Client: The target is the release factor glutamine methyltransferase N-terminal domain-containing protein from Rhizopus microsporus: MNQSRWIQRLLVACDGDYNLASRHLFWLKEKVIEDSRGKRISVRNNPLTSREEKHLEDLIEQRVSDHKPLQYILGRIDNLHFGFFY

The starting minibinder is: MEKEEIKKVKKEIRSLIDAVDNSKYKDRDVQIALYAASFYLSEAEKKYDAKKMKIALRYLELAEKRVKDKEHKKEIEEKMKVLKKIYKENN

A model of the two together, with the target as the first chain:
Amino acid sequence: MNQSRWIQRLLVACDGDYNLASRHLFWLKEKVIEDSRGKRISVRNNPLTSREEKHLEDLIEQRVSDHKPLQYILGRIDNLHFGFFY
Amino acid sequence: MEKEEIKKVKKEIRSLIDAVDNSKYKDRDVQIALYAASFYLSEAEKKYDAKKMKIALRYLELAEKRVKDKEHKKEIEEKMKVLKKIYKENN
């Protein structure tokens, strides 16, 4: 249920591209796990806790409602994480 | 006209994200840079914007320099050439 709902919300930010929305969700889940658990581990075998799900939903709202570019939410590309492109 | 070319390149870059993900040299930062380029192309597609085209090209350059797969590097360079031509023709 939550997986499908999250993808549906992300489709708005992805021009209806389901594969891209699924990839958004995968990357955001990785971000949430890294933030809460202090290391990067596989999303596939590690279901989120309730607190992590609330964090994920906040990130989805930043992407969809606040129109924040995904790369800024993820914070991974050092040369492109600063604001001169934003 | 240029909208259709930009849309085609955008879709090809999004397909390349998946190709990188399935490759031996999978690199999340290459994938995110490709996504960021496609994001700014979507913006320029709606209403042509030379600044957004330049930003997209800079993200493609980052992906091209970082990617280890030689065939993926070639594909990124080809997309950059197409976008540079569009940029030159509109500016």

Consultant: All the structures and binding effects I describe are computed predictions, not laboratory measurements.

Client: What does the first trial show, with the binder mutations K to V at position 10 and I to V at position 55?

Consultant: The pair is predicted to leave binding about the same, so the start remains the running best. A salt bridge to target D15 and a contact with target F85 disappear, apparently tolerably here.

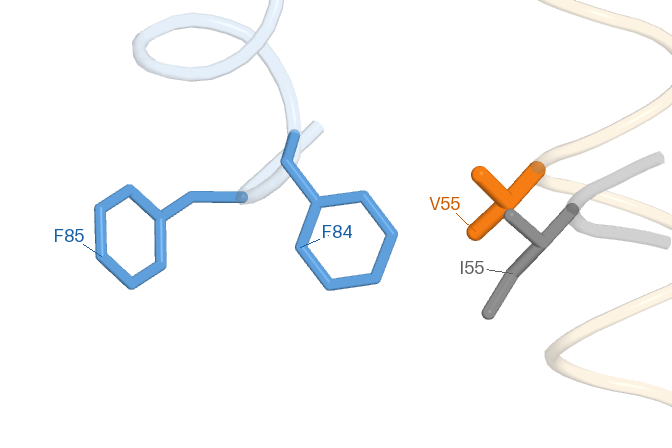
I to V at position 55 near target F84 and F85, with the old side chain gray, the new orange and the target blue. Throughout, dashed lines are the polar contacts of just the one model drawn; only those that persist from model to model count as bonds in the text.

Client: And D to R at position 18 with Q to N at position 31?

Consultant: That variant is predicted to bind more weakly and is dropped. Binder D18 and Q31 both engage target R23, so an added positive charge and a shorter amide may suit it poorly, but the new pose is uncertain.

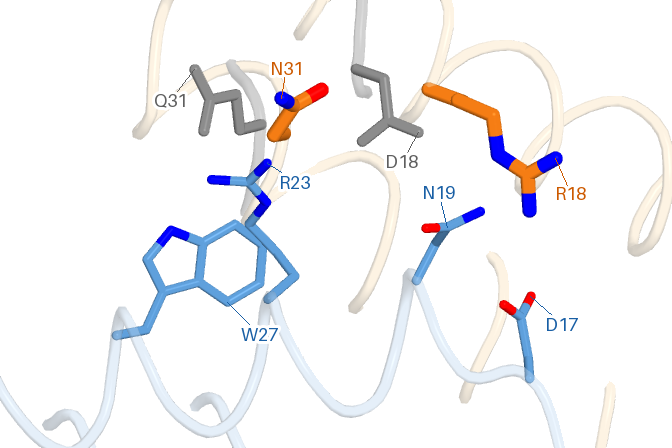
D to R at position 18 and Q to N at position 31, near target N19, R23 and W27.

Client: I to L at position 17?

Consultant: Predicted binding hardly moves, and I17 stays. Leucine still rests against target R23 but loses target W27, suggesting that this contact contributes little.

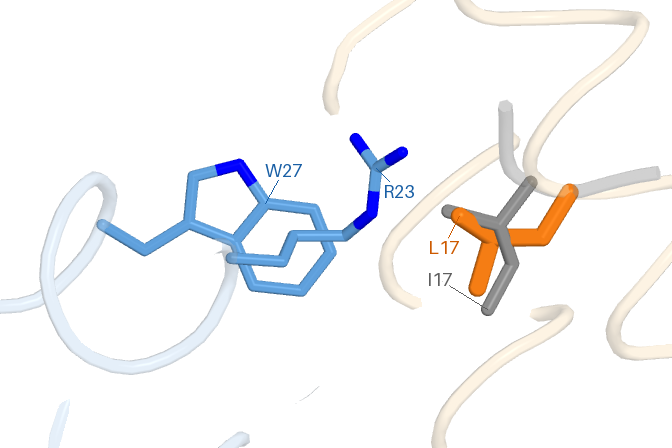
I to L at position 17, near target R23 and W27.

Client: R to V at position 28?

Consultant: Binding is predicted to be similar, so R28 stays. Arginine pairs with target E30 and E34 but lies near the positive R40 and R76. Valine only grazes the target, perhaps giving up attraction and repulsion in equal measure.

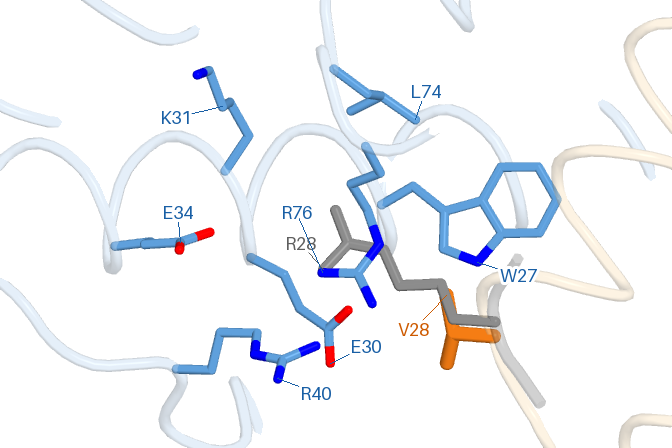
R to V at position 28, near target E30, E34, R40 and R76.

Client: I to R at position 17 with S to Q at position 42?

Consultant: This is expected to be a much weaker binder and is discarded. Arginine would bring positive charge beside target R23, and glutamine replaces a serine hydrogen-bonded to target D15. Either could matter, as no reliable pose emerges.

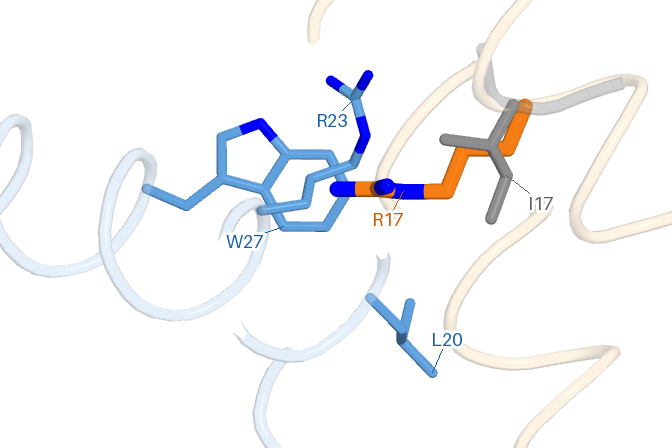
I to R at position 17, overlaid on the earlier pose near target R23 and W27.

Client: D to E at position 21 with Y to F at position 40?

Consultant: Predicted binding is essentially unchanged, and neither is kept. Glutamate preserves the salt bridge to target R23. Phenylalanine lacks the hydroxyl that bonds to target F85's backbone, a bond that seems dispensable.

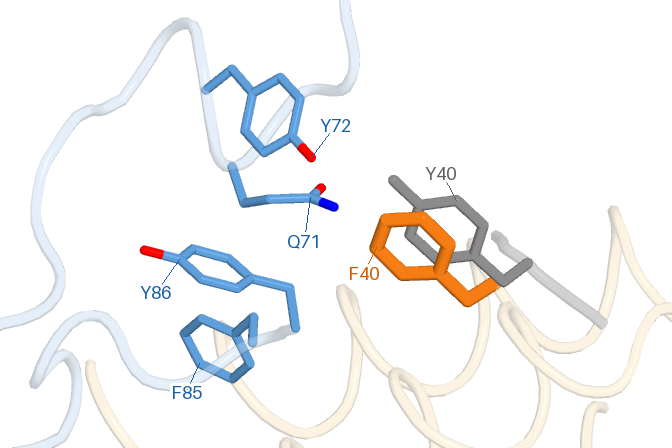
Y to F at position 40, near target Q71, Y72 and F85.

Client: A to S at position 36 with F to Y at position 39?

Consultant: The complex is predicted to be about as stable, so the running best stands. The two positions still meet target Q71 and P69 respectively, and neither added hydroxyl finds a hydrogen bond on the target.

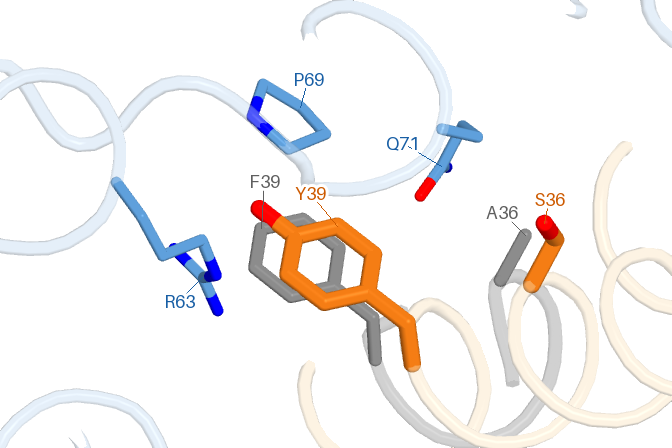
A to S at position 36 and F to Y at position 39, near target P69 and Q71.

Client: R to I at position 28?

Consultant: It makes little predicted difference and is set aside. Isoleucine trades arginine's mixed charge interactions for a hydrophobic contact with target W27, apparently an even exchange.

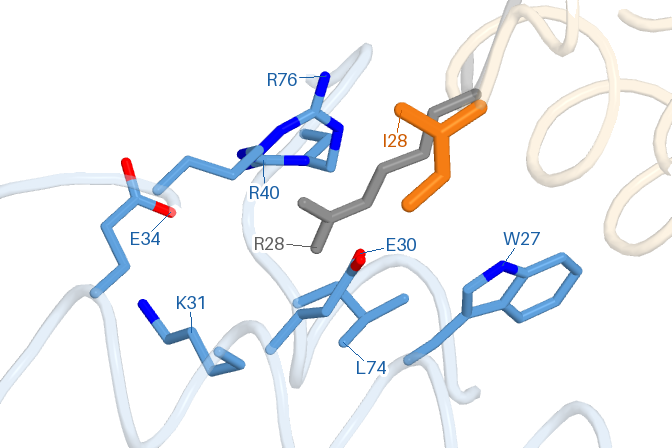
R to I at position 28, near target W27, E30 and R76.

Client: R to Y at position 14?

Consultant: This is predicted to bind more tightly and becomes the running best. The salt bridge to target D15 becomes a hydrogen bond, and the ring lies against target D15, D17 and L20. That broader fit probably helps, though binder Y59 and L62 also gain contact with target F82.

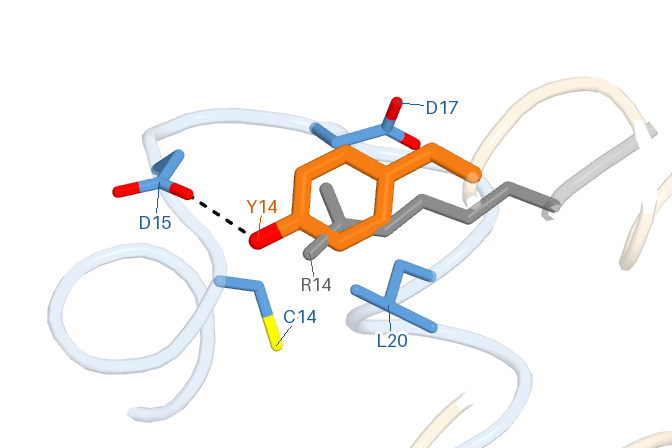
R to Y at position 14, near target D15, D17 and L20.

Client: K to Y at position 10?

Consultant: The mutation is predicted to diminish binding, so K10 stays. Its salt bridge to target D15 goes, and binder Y14 loses hold of target D15 and D17. Since the earlier valine variant was tolerated, lysine may matter more with Y14 present.

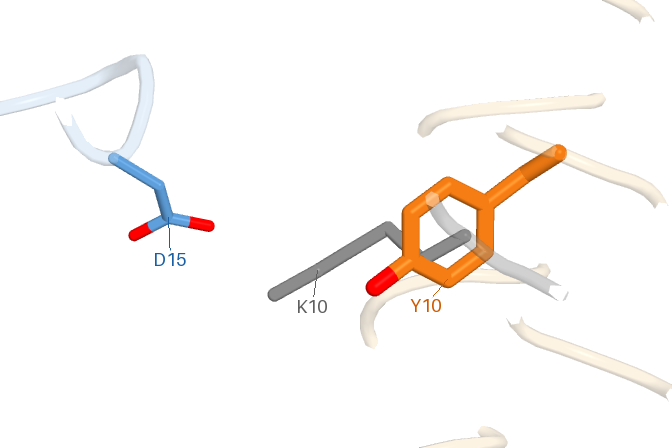
K to Y at position 10, near target D15.

Client: F to L at position 39 with L to P at position 62?

Consultant: Together they are predicted to destabilize the complex greatly and are dropped. Binder F39 covers target R63, H67 and P69, while L62 meets target L80 and F82. Leucine offers less surface and proline may disrupt the third helix, but the variant's pose is too uncertain to tell.

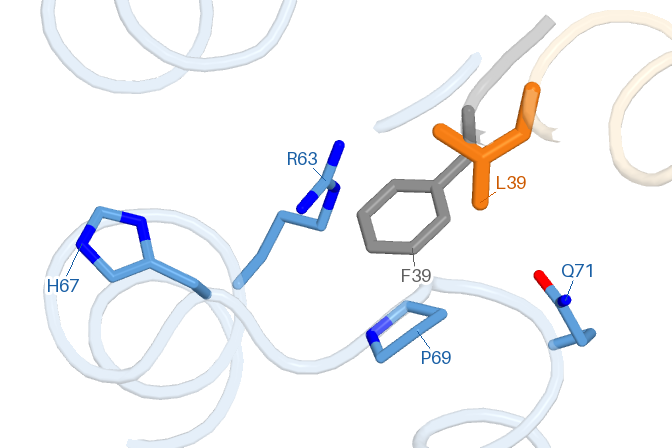
F to L at position 39, near target R63, H67 and P69.

Client: Y to D at position 35?

Consultant: This is expected to be a stronger binder and takes over as the running best. Tyrosine touches target H24 and L70 and hydrogen-bonds to R63. Aspartate instead bonds to H24 and nestles against W27, while binder Y59 gains a hydrogen bond to target Q71. The smaller side chain may let the helices seat better.

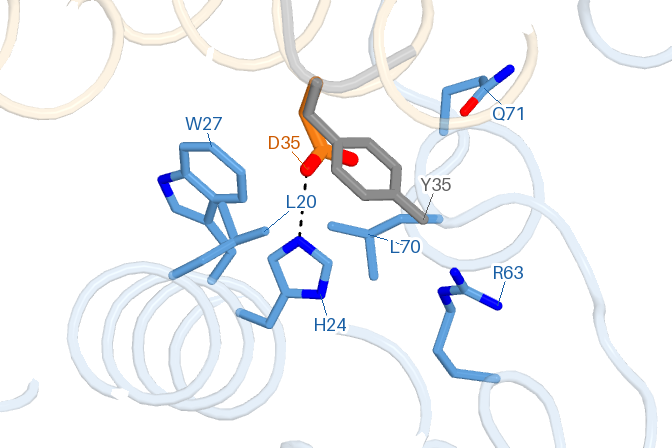
Y to D at position 35, near target H24, W27 and R63.

Client: I to P at position 17?

Consultant: It is predicted to bind far more weakly and is discarded. The isoleucine only brushes target L20 and R23, and the variant cannot be placed reliably. Proline lacks a backbone NH, so damage to the first helix is the likelier cause.

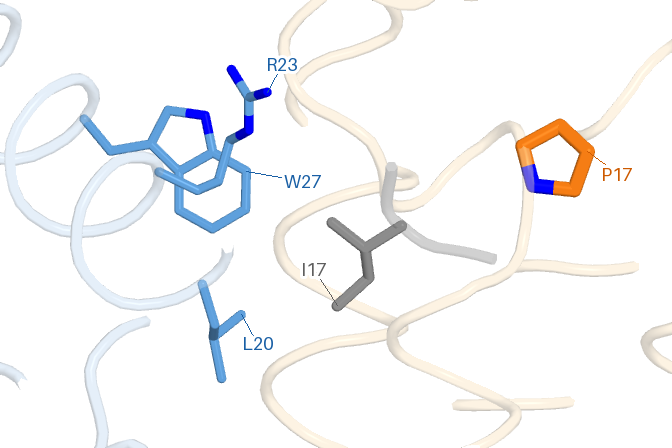
I to P at position 17, overlaid on the earlier pose near target L20 and R23.

Client: Q to N at position 31 with R to Y at position 58?

Consultant: These are predicted to diminish binding, and neither is kept. Asparagine retains contact with target W27, and tyrosine adds one with target F85, so the contacts do not explain the decline.

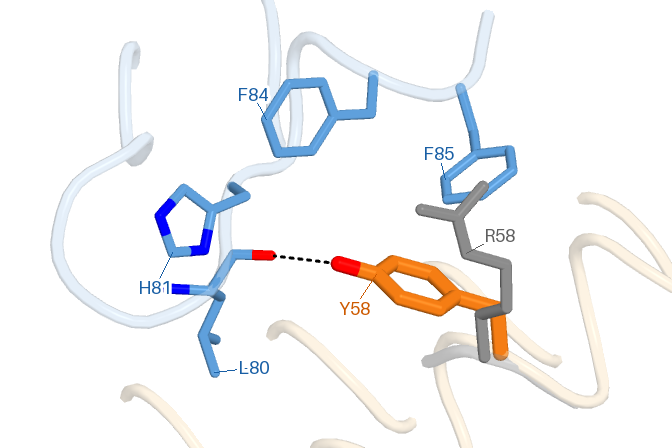
R to Y at position 58, near target F84 and F85.

Client: R to K at position 28 with E to D at position 43?

Consultant: The pair is predicted to stabilize the complex and joins the running best. Lysine keeps target W27 and E30 as partners but now lies against R76 instead of near R40. Aspartate keeps the hydrogen bond to target H67. Binder I32 and F39 gain contacts, suggesting a closer fit that I cannot credit to either mutation alone.

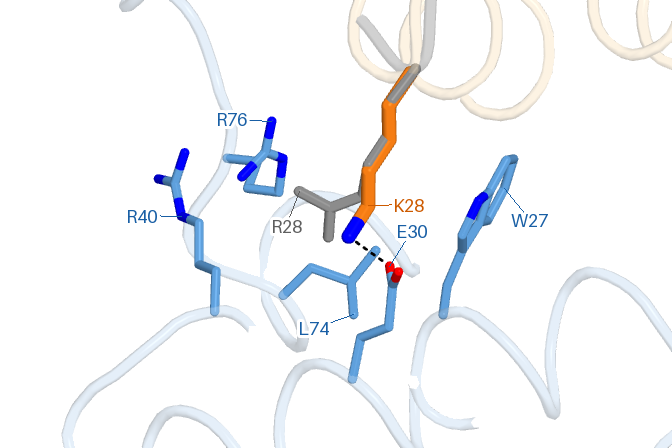
R to K at position 28, near target W27, E30 and R76.

Client: K to E at position 28 with R to K at position 58?

Consultant: They are predicted to boost binding, and both carry forward. Glutamate forms salt bridges with target R40 and R76, despite nearby E30, and binder D29, I32 and Y59 now reach target I77. Position 58 makes no lasting contact either way, so the charge reversal is a plausible but unisolated cause.

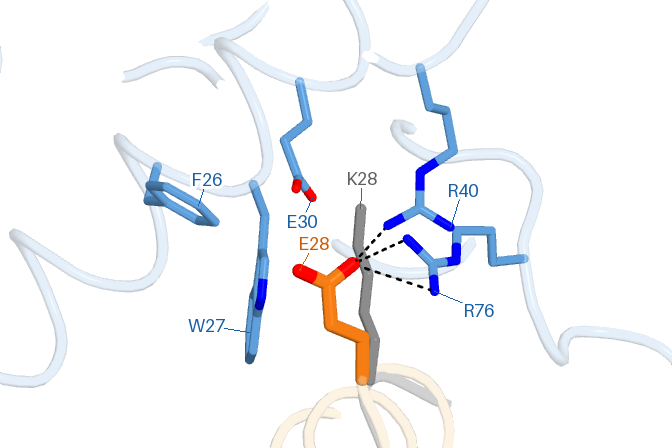
K to E at position 28, near target E30, R40 and R76.

Client: K to H at position 10?

Consultant: This is expected to be a far weaker binder, so K10 stays. Histidine is shorter and mostly uncharged, and the salt bridge to target D15 vanishes, which probably contributes.

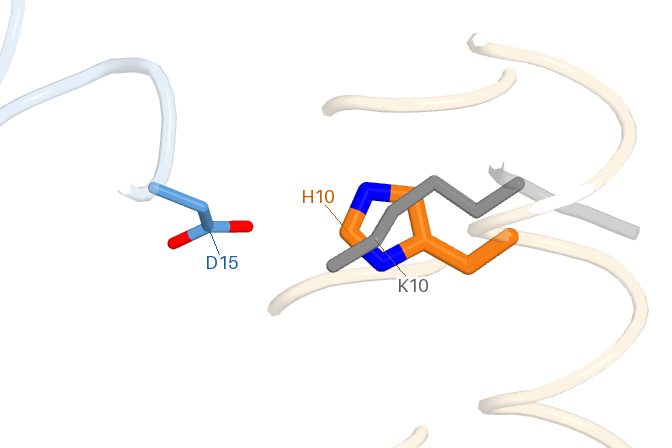
K to H at position 10, near target D15.

Client: K to N at position 10?

Consultant: It is predicted to destabilize the complex sharply and is dropped. Both the salt bridge and binder Y14's hydrogen bond to target D15 go, and binder F39 slips off target H67 and K68. Lysine seems to help anchor this arrangement.

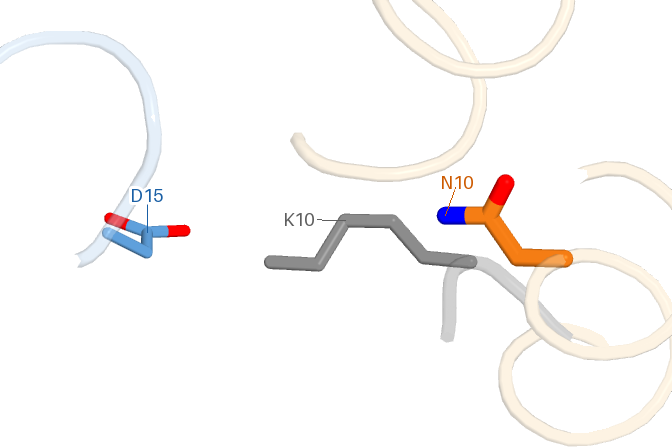
K to N at position 10, near target D15.

Client: E to K at position 28 with L to Y at position 62?

Consultant: Predicted binding stays about level, so the running best holds. Lysine swaps the bridges to target R40 and R76 for one to E30, while tyrosine rests against target I77 and L80. The effects may cancel, or both may be small.

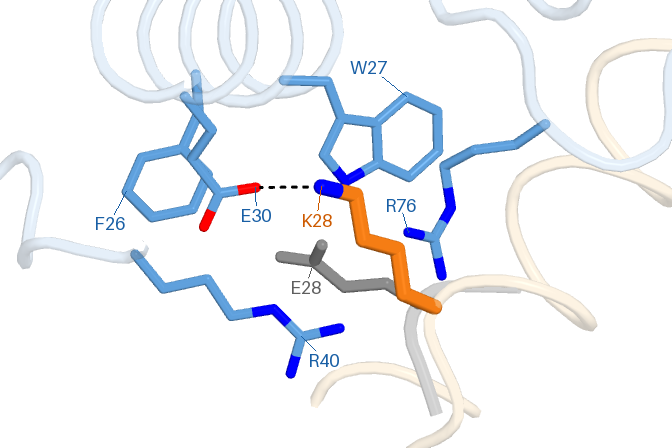
E to K at position 28, near target E30, R40 and R76.

Client: Which design is best overall?

Consultant: The one carrying Y14, E28, D35, D43 and K58, which is predicted to bind far more tightly than the start: MEKEEIKKVKKEIYSLIDAVDNSKYKDEDVQIALDAASFYLSDAEKKYDAKKMKIALKYLELAEKRVKDKEHKKEIEEKMKVLKKIYKENN

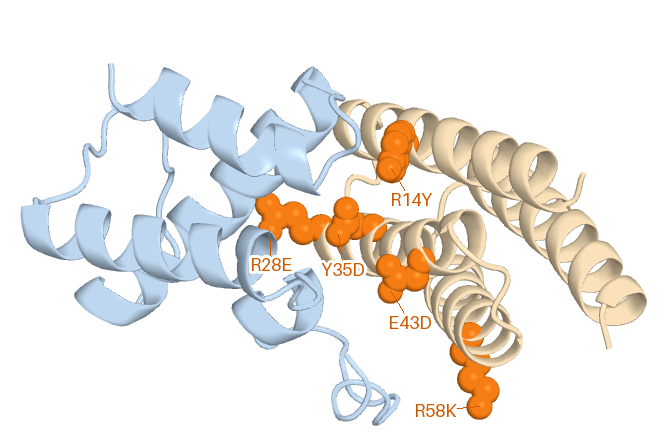
The final complex, with the target pale blue, the binder pale orange and the changed side chains as orange spheres.

Client: So what does this target want from a binder?

Consultant: Around target D15, the predictions favor lysine at binder position 10 together with tyrosine at 14. They favor acidic side chains at 21, facing target R23, and at 29, facing R76. Glutamate at 28 suits target R40 and R76, although that position accepts varied chemistry.

In the modelled center, hydrophobic binder I32 sits among target W27, L74 and I77. Aspartates at 35 and 43 hydrogen-bond to target H24 and H67, an aromatic ring at 39 covers target P69, and binder Y59 bonds to target Q71.

The predictions argue against replacing K10 once Y14 is present, and against proline within the helices. Arginine near target R23 and asparagine at binder position 31 also look unfavorable, though each appears only alongside another mutation.